# Side-chain edits in a minibinder against a class IV adenylate cyclase

The target was the class IV adenylate cyclase from Candidatus Helarchaeota archaeon.

Target sequence: MFEVEIKAYLDDITSVETRLQQLDAIFQKSIHQSDTYFQHPIRNFAQTDEALRIRISNNQSYLTYKGPKLDSSSKTREELELKIQKPDKTSEILKKLGFSPVLIVTKTRKIYSMDDIIISIDDVDDLGYFIEFELEVTDKEIIPSARDRLISLLNKLGIPKDKLERRSYLELRLLKMLGKL

Starting minibinder sequence: NSSSEDEELIDQIVAALEKGDMDALFKIIEDNPGNKKIVSIANIALLIIWVRRMEGDDDFDGDDFVVRRRR

Backbone model:
């Protein structure tokens, strides 16, 4: 399974949503999501190949630990995920134990579908508006045609290619903090 | 040390982040252990690369698409 994805900046959400309706895209749901990653007070998690995150997704919250890969040839790692009721209190406990929040991304995502294409319109705190298209394919040989389908949809929505952005919201968040956008 | 030296180090961090070059980021930290601002920024860049790899680090290409291998 392969996921093929493109993302673009939007100047205006309303015009793109109108065009999505004209193309018979189906509204699925709206998600408010906030991801906060934490650094350990002594270990450098990048060196130890670890991560600790609190994710809030609408009314559900999760504390997730991801441990090191089991070996150099494996993508398998220990993952411990706990559904939590009180993400703010959990964050307080982590801070009292010496963990520090290092990166926060918060967004509201409206999800539409058009056939097998998932379309997300994002309002990302401090970054602005984006649209993402994603499509799953079973074989790497169909990736070029999947790209062509996503480009065709971009053109139908009137989004110019100079609005395309492949960097993640995490990366854009850091670049904006540094004055490099 | 001046804002000019920090700005050069920040530019190096941004370049390493773009390339996914964790070794360059570790070296910046090693070479600047007393510069807490630079160490913090480099560690955030390392986290971004780590998250990128978790989401599908087998993929990509530089033509505005992200391709991730999924299970």
């Amino acid at each position: 399974m392969f996921e093929v994805e493109i993302k673009a900046y939007l100047d205006d959400i309303t015009s793109v949503e109108t065009r999505l309706q004209q193309l018979d895209a189906i509204f699925q749901k709206s998600i408010h999501q906030s991801d906060t990653y934490f650094q350990h007070p002594i270990r450098n998690f990048a060196q130890t190949d670890e991560a600790l995150r609190i994710r809030i997704s609408n009314n559900q919250s999760y504390l997730t630990y991801k441990g090191p890969k089991l070996d150099s040839s494996s993508k398998t790692r220990e993952e411990l995920e706990l559904k939590i009721q009180k993400p703010d209190k959990t964050s307080e406990i982590l801070k009292k134990l010496g963990f520090s929040p290092v990166l926060i991304v918060t967004k509201t995502r409206k999800i539409y579908s058009m056939d097998d294409i998932i379309i997300s319109i994002d309002d990302v705190d401090d970054l602005g508006y984006f649209i993402e298209f994603e499509l799953e394919v079973t074989d790497k040989e169909i990736i070029p045609s999947a790209r062509d389908r996503l480009i065709s949809l971009l053109n139908k929505l009137g989004i110019p290619k100079d609005k395309l952005e492949r960097r993640s919201y995490l990366e854009l968040r850091l670049l904006k903090m540094l004055g490099k956008l | 040390n001046s804002s000019s030296e920090d700005e050069e180090l920040i530019d190096q961090i941004v370049a390493a982040l773009e390339k996914g070059d964790m070794d360059a980021l570790f070296k910046i930290i090693e070479d600047n252990p007393g510069n807490k601002k630079i160490v913090s920024i480099a560690n955030i860049a390392l986290l971004i690369i780590w998250v990128r790899r978790m989401e599908g680090d087998d993929d990509f290409d530089g033509d505005d698409f992200v391709v991730r291998r999924r299970r």

All structures and outcomes described here were predictions about the interface, and none was tested by experiment.

(1) The variant I48Y/D58W/R69M was expected to hurt binding severely, leaving the starting design as the current lead. In that design, Ile48 on the binder's third helix lay against target Leu103, Leu170, Glu171 and Leu174. Binder loop residue Asp58 formed a salt bridge with target Lys75, and Arg69 on the binder's strand rested on target Phe2. The variant could not be placed reliably, so its contacts were unknown. Tyrosine may have been too bulky for the leucine-rich patch, although the other edits could also have contributed.

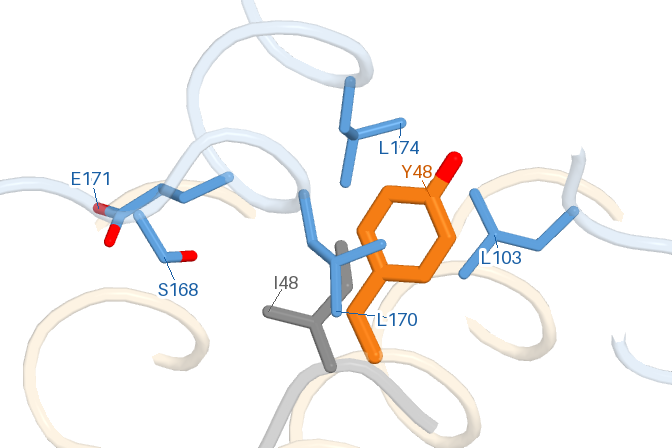
The I48Y edit with target Leu103, Leu170, Glu171 and Leu174, showing the old side chain in gray, the new one in orange and target residues in blue. Throughout, dashed lines are the polar contacts of just the one model drawn; some don't hold up in repeat predictions, and the text doesn't count them.

(2) L17V/I44E was also expected to hurt greatly and was discarded. Val17 on the binder's first helix still met target Glu171, as leucine had. On the third helix, Ile44 had touched target Leu103 and Leu174, whereas Glu44 reached only Leu174. Binder Trp50 also exchanged its hydrogen bond to target Asp49 for one to the Glu50 backbone and left Lys66. A plausible cause was the cost of stripping water from a carboxylate placed among leucines.

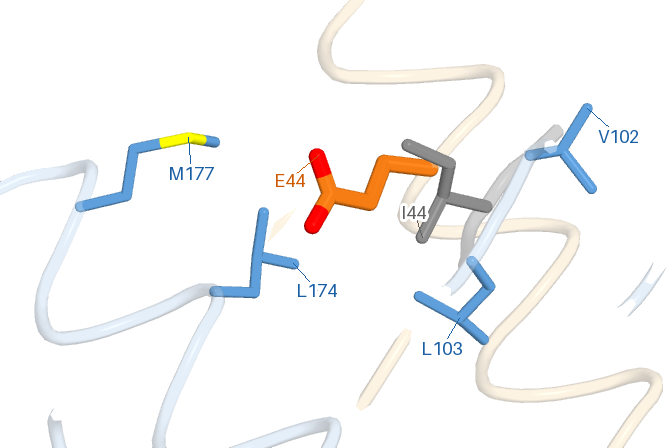
The I44E edit with target Val102, Leu103, Leu174 and Met177.

(3) The pair L46A/R71Q was expected to help, and it became the current lead. Leu46 on the binder's third helix had leaned on target Ala46, which the smaller alanine only grazed. At the binder's C-terminus, Arg71 had no lasting partner, and Gln71 made marginal contact with target Lys75. These contacts did not explain the gain, and neither edit was tested alone.

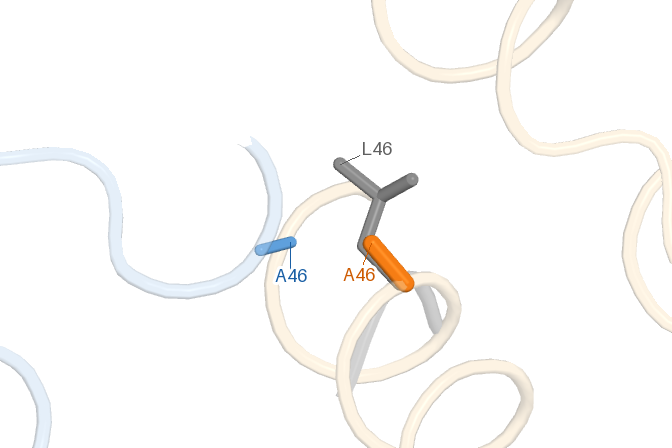
The binder's L46A edit beside target Ala46.

(4) Little change in binding was predicted for F26L/D61P/F65Y, which was not retained. Leu26 on the binder's second helix preserved phenylalanine's contacts with target Ala46 and Gln47. In the binder's loop, Pro61 gave up the salt bridge from Asp61 to target Arg147. Binder Phe65 had nestled among target Val4, Ile6, Arg147, Leu150 and Ile151, but Tyr65 kept only Arg147, perhaps because its hydroxyl suited that largely nonpolar site poorly. New contacts may have compensated: binder Phe60 met target Lys140, while binder Gly62 and Val66 engaged target Arg166.

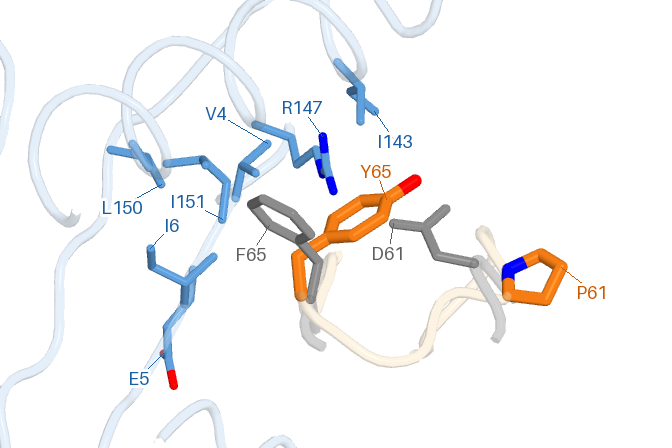
The F65Y and D61P edits with target Val4, Ile6, Arg147, Leu150 and Ile151.

(5) I41V/M54L/D63E was expected to hurt substantially, so the current lead stood. On the binder's third helix, Val41 maintained isoleucine's contact with target Leu178, and Leu54 touched target Arg77 as well as Lys66, methionine's former partner. Binder loop residue Asp63 had made a salt bridge with target Arg147 and a backbone hydrogen bond to Arg166, whereas Glu63 merely brushed Arg166. Binder Gly62 gained a bond to that arginine, and Phe65 withdrew from target Ile6, Leu150 and Ile151. The rearranged loop or a branched leucine in polar surroundings might have been responsible, although the preceding variant had tolerated similar losses in the loop.

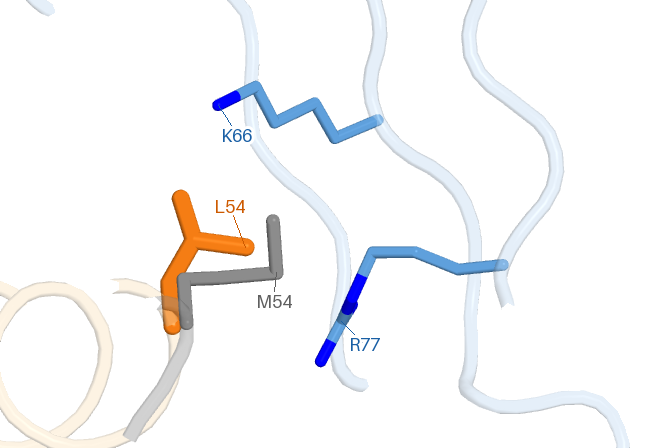
The M54L edit with target Lys66 and Arg77.

(6) Together, W50N/M54Q/R69E were expected to help, and they joined L46A/R71Q in the current lead. Trp50 on the binder's third helix had hydrogen-bonded to target Asp49 and spread across Glu50, Ala51, Lys66 and Arg77. The smaller Asn50 touched target Ala46 and bonded to the Glu50 backbone. Where binder Met54 had simply rested on target Lys66, Gln54 hydrogen-bonded to the backbones of Asp49 and Lys66 and to the Asp49 side chain, while lying against Arg77. On the strand, Glu69 retained contact with target Phe2 and added a salt bridge to Lys75. Binder Met22 also reached target Ala46, while binder Ile44 and Leu47 lost target Val102 and Leu103, respectively. Amides both donate and accept hydrogen bonds, which probably suited this polar surface, but their effect could not be separated from that of the new charge pair.

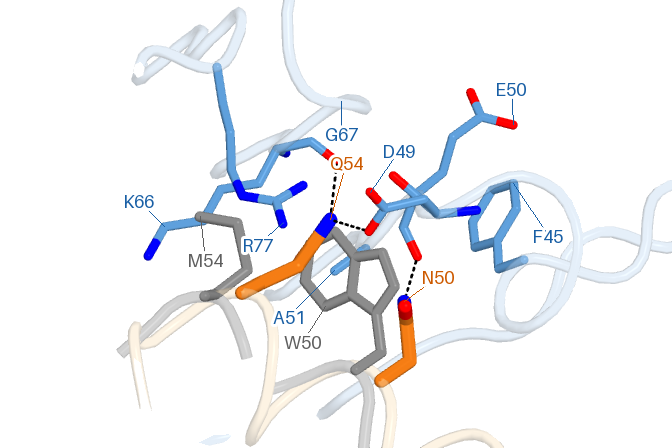
The W50N and M54Q edits with target Asp49, Glu50, Ala51, Lys66 and Arg77.

(7) M22L/R52Q/R70K was expected neither to help nor to hurt appreciably and was set aside. Leu22 on the binder's second helix only skimmed target Ala46, against which methionine had settled. On the third helix, the salt bridge from Arg52 to target Glu171 gave way to a hydrogen bond from Gln52 to target Ser168. On the strand, Lys70 preserved arginine's backbone pairing with target Met1, but its salt bridge moved from Glu3 to Glu136. The polar interactions seemed to have been exchanged for others of similar value.

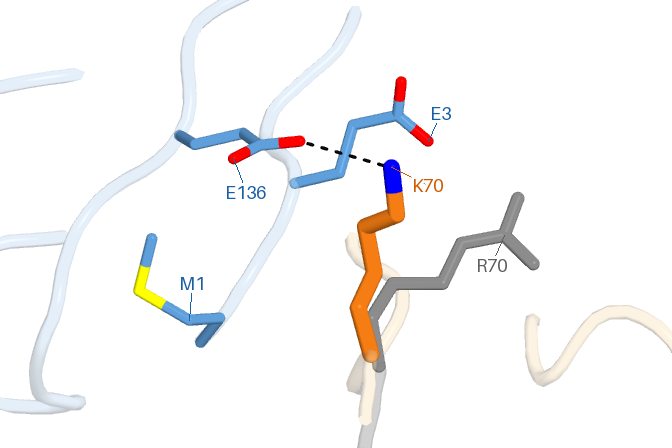
The R70K edit with target Met1, Glu3 and Glu136.

(8) With D61P/F65Y/R70K, predicted binding stayed about level, and the current lead was kept. Binder position 61 had no stable partner before or after the edit. Tyr65 again surrendered phenylalanine's nonpolar contacts while staying on target Arg147, and both it and binder Gly62 formed backbone hydrogen bonds to target Arg166, possibly offsetting the loss. Binder Lys70 still paired with target Met1 and touched Glu3, but without arginine's salt bridge.

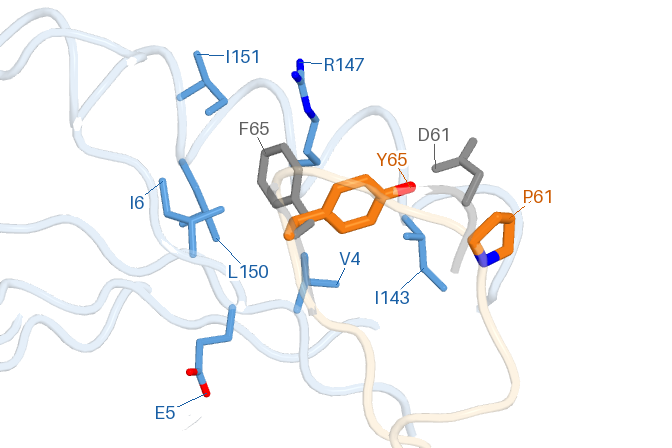
The F65Y and D61P edits alongside target Val4, Ile6, Arg147, Leu150 and Ile151.

(9) M22L/R70K was expected to make little difference and was not carried forward. Binder Leu22 again loosened the contact with target Ala46, and binder Lys70 held the backbone bond to target Met1 while losing the salt bridge to Glu3. This variant differed from the seventh only in retaining Arg52. Their similar outcomes suggested that the bridge from binder Arg52 to target Glu171 was replaceable, at least by glutamine's hydrogen bond.

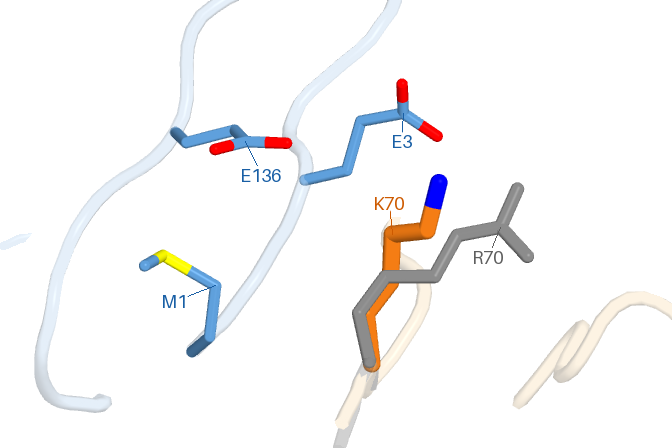
The R70K edit beside target Met1, Glu3 and Glu136.

(10) The combination V14A/F26I/E55A was expected to hurt and was dropped. Val14 on the binder's first helix had contacted target Leu175 and Lys180, whereas alanine scarcely reached Leu175. Binder Ile26 kept target Gln47 but lost Ala46, and Ala55 on the third helix lacked glutamate's faint contact with target Tyr37. Binder Asn50 and Gln54 also lost their hydrogen bonds to the backbones of target Glu50 and Lys66, although Gln54 now leaned on that lysine. Both the thinner packing and the disturbed polar network could have contributed.

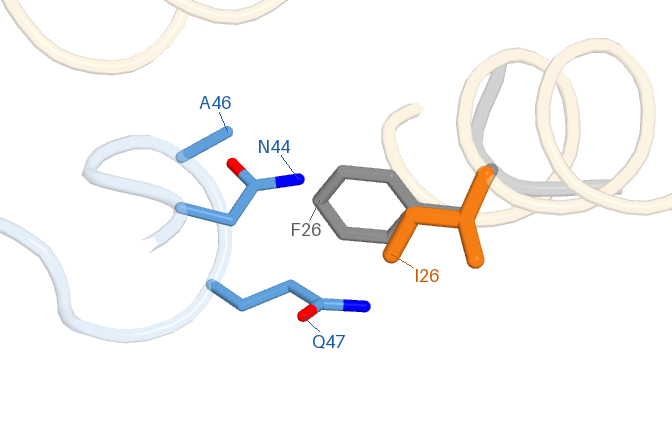
The F26I edit with target Asn44, Ala46 and Gln47.

(11) A45E/F60L/E69F was likewise expected to hurt, leaving the current lead in place. Glu45 on the binder's third helix pressed against target Leu174, which alanine had hardly met. In the loop, Leu60 reached target Phe2 and Lys140 in place of phenylalanine's glancing contact with Arg166. Binder Phe69 stayed beside target Lys75 but lost both the salt bridge and the Phe2 contact. Elsewhere, binder Asp57 and Asp61 gained salt bridges to target Lys75 and Arg166, while binder Asp64 and Phe65 shed nonpolar contacts. Removing the charge at position 69 and adding one beside a target leucine were both plausible costs.

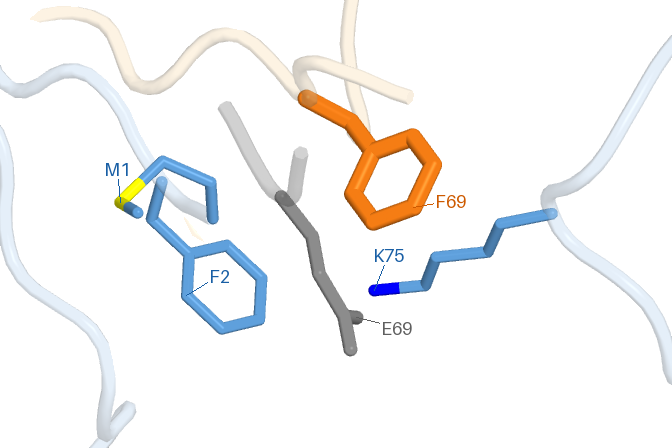
The E69F edit with target Met1, Phe2 and Lys75.

(12) A45L/Q54D/V66P was expected to hurt severely and was rejected. No dependable binding arrangement emerged, so only the earlier contacts offered clues. Binder Ala45 had grazed target Leu174, Gln54 had bonded to target Asp49 and Lys66, and Val66 on the strand had paired with the backbone of target Glu5. Proline lacks an amide hydrogen and often disrupts strand pairing, while aspartate would have brought a shorter, negative side chain toward target Asp49. Either could have destabilized the complex, and crowding by Leu45 could not be excluded.

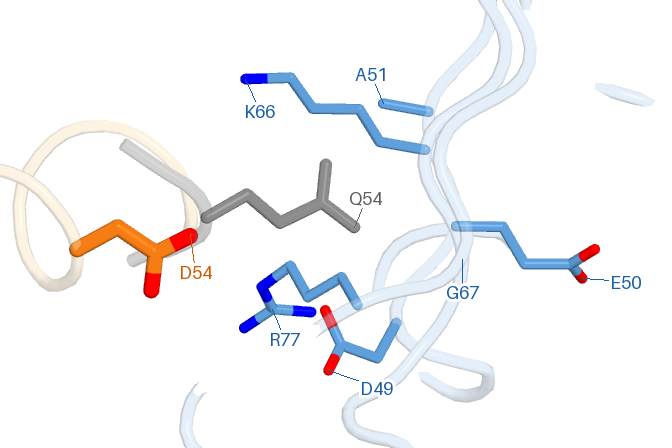
The Q54D edit, overlaid on the earlier design's pose, with target Asp49, Glu50, Lys66 and Arg77.

(13) The two edits V14Q/E69F were expected to hurt, and neither was kept. Binder Gln14 retained valine's contacts with target Leu175 and Lys180, but placed a polar group near the leucine. Binder Phe69 touched both target Phe2 and Lys75, losing only glutamate's salt bridge. That loss was shared with the eleventh variant, which supported a role for the charge pair, although both variants that replaced Val14 had also fared worse.

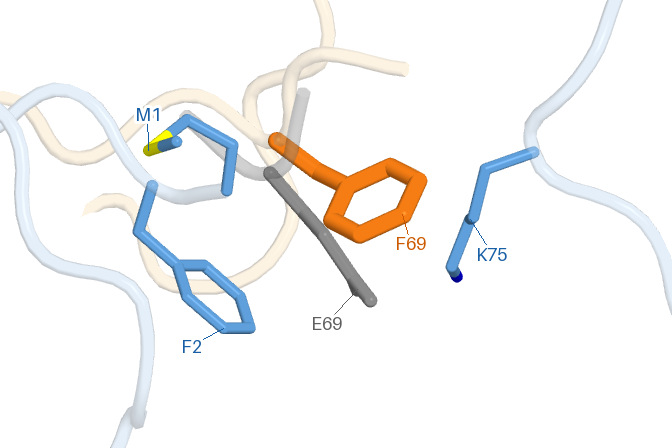
The E69F edit alongside target Met1, Phe2 and Lys75.

(14) An essentially neutral effect was expected from D11E/I44Q/F60Y, so the current lead remained. Glu11 on the binder's first helix preserved aspartate's salt bridge to target Lys180. Binder Tyr60 lay on target Ile143, whereas phenylalanine had only brushed Arg166. Binder Gln44 kept both of isoleucine's partners, target Leu103 and Leu174, and binder Leu47 shifted from target Tyr37 to Leu103. Comparison with the second variant suggested that position 44 tolerated a neutral amide better than a negative charge, though other edits accompanied both.

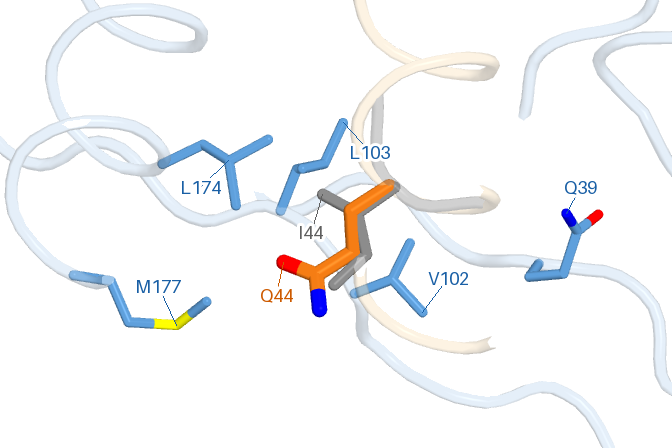
The I44Q edit with target Gln39, Val102, Leu103, Leu174 and Met177.

(15) F26Y/D64V was expected to leave binding much as it was, and it was not adopted. Binder Tyr26 kept target Gln47, left Ala46 and hydrogen-bonded to Asn44, while binder Asn43 lost its own bond to that residue. In the loop, Val64 touched target Ile6 and Leu164 just as aspartate had. One hydrogen bond appeared to have replaced another, and added packing elsewhere, including binder Leu47 against target Gln39, brought no evident benefit.

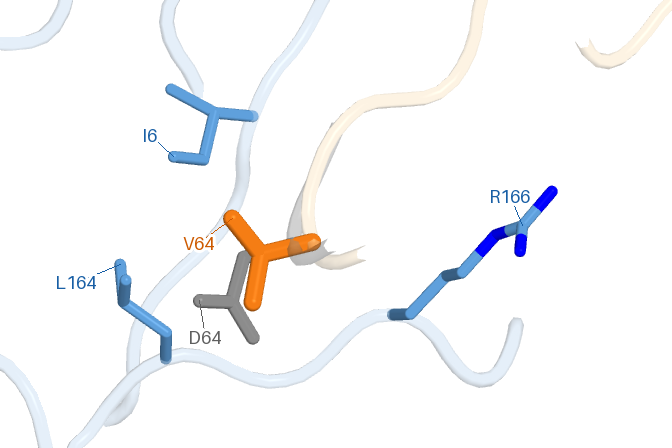
The D64V edit with target Ile6, Leu164 and Arg166.

The best design overall was the sixth variant, which carried L46A/W50N/M54Q/R69E/R71Q relative to the start. Its interface was modelled with confidence, and it was predicted to bind better than the starting design.

Final sequence: NSSSEDEELIDQIVAALEKGDMDALFKIIEDNPGNKKIVSIANIAALIINVRRQEGDDDFDGDDFVVRERQ

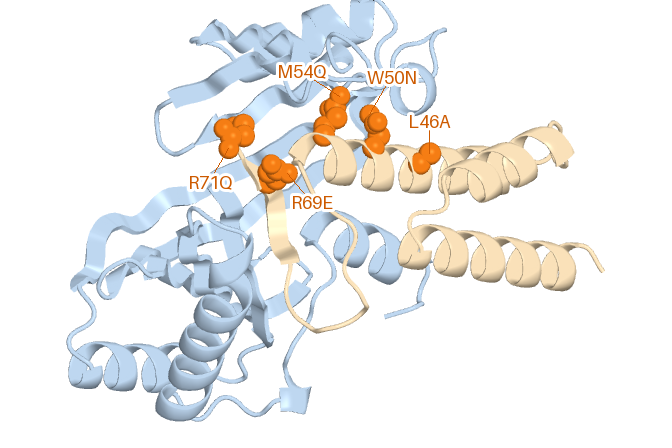
The final complex, with the target in pale blue, the binder in pale orange and side chains that differ from the start as orange spheres.

Taken together, the predictions favored a binder that matched three kinds of target surface. Against target Leu103, Leu170, Leu174, Leu175 and Leu178, the best design presented the aliphatic residues Ile10, Val14, Ile41, Ile44, Ile48 and Val51, with acidic residues at binder positions 7 and 11 pairing with target Lys180. At the polar patch around target Asp49, Glu50 and Lys66, the predictions favored neutral amides at binder positions 50 and 54, on a helix already carrying alanine at 46. Along target Met1 to Glu5, they favored a strand paired through the backbones of binder residues 66, 68 and 70, with glutamate at 69 facing target Lys75. Binder Phe65 filled an adjoining nonpolar site, although tyrosine was tolerated, as were glutamine at 44 or 52, leucine or tyrosine at 26, and lysine at 70.

The predictions disfavored variants with a bulky aromatic at binder position 48, a negative charge at 44, 45 or 54, leucine at 54 together with glutamate at 63, proline within the strand, alanine or glutamine at 14, or phenylalanine at 69. Because every variant combined edits, each of these preferences remained an inference.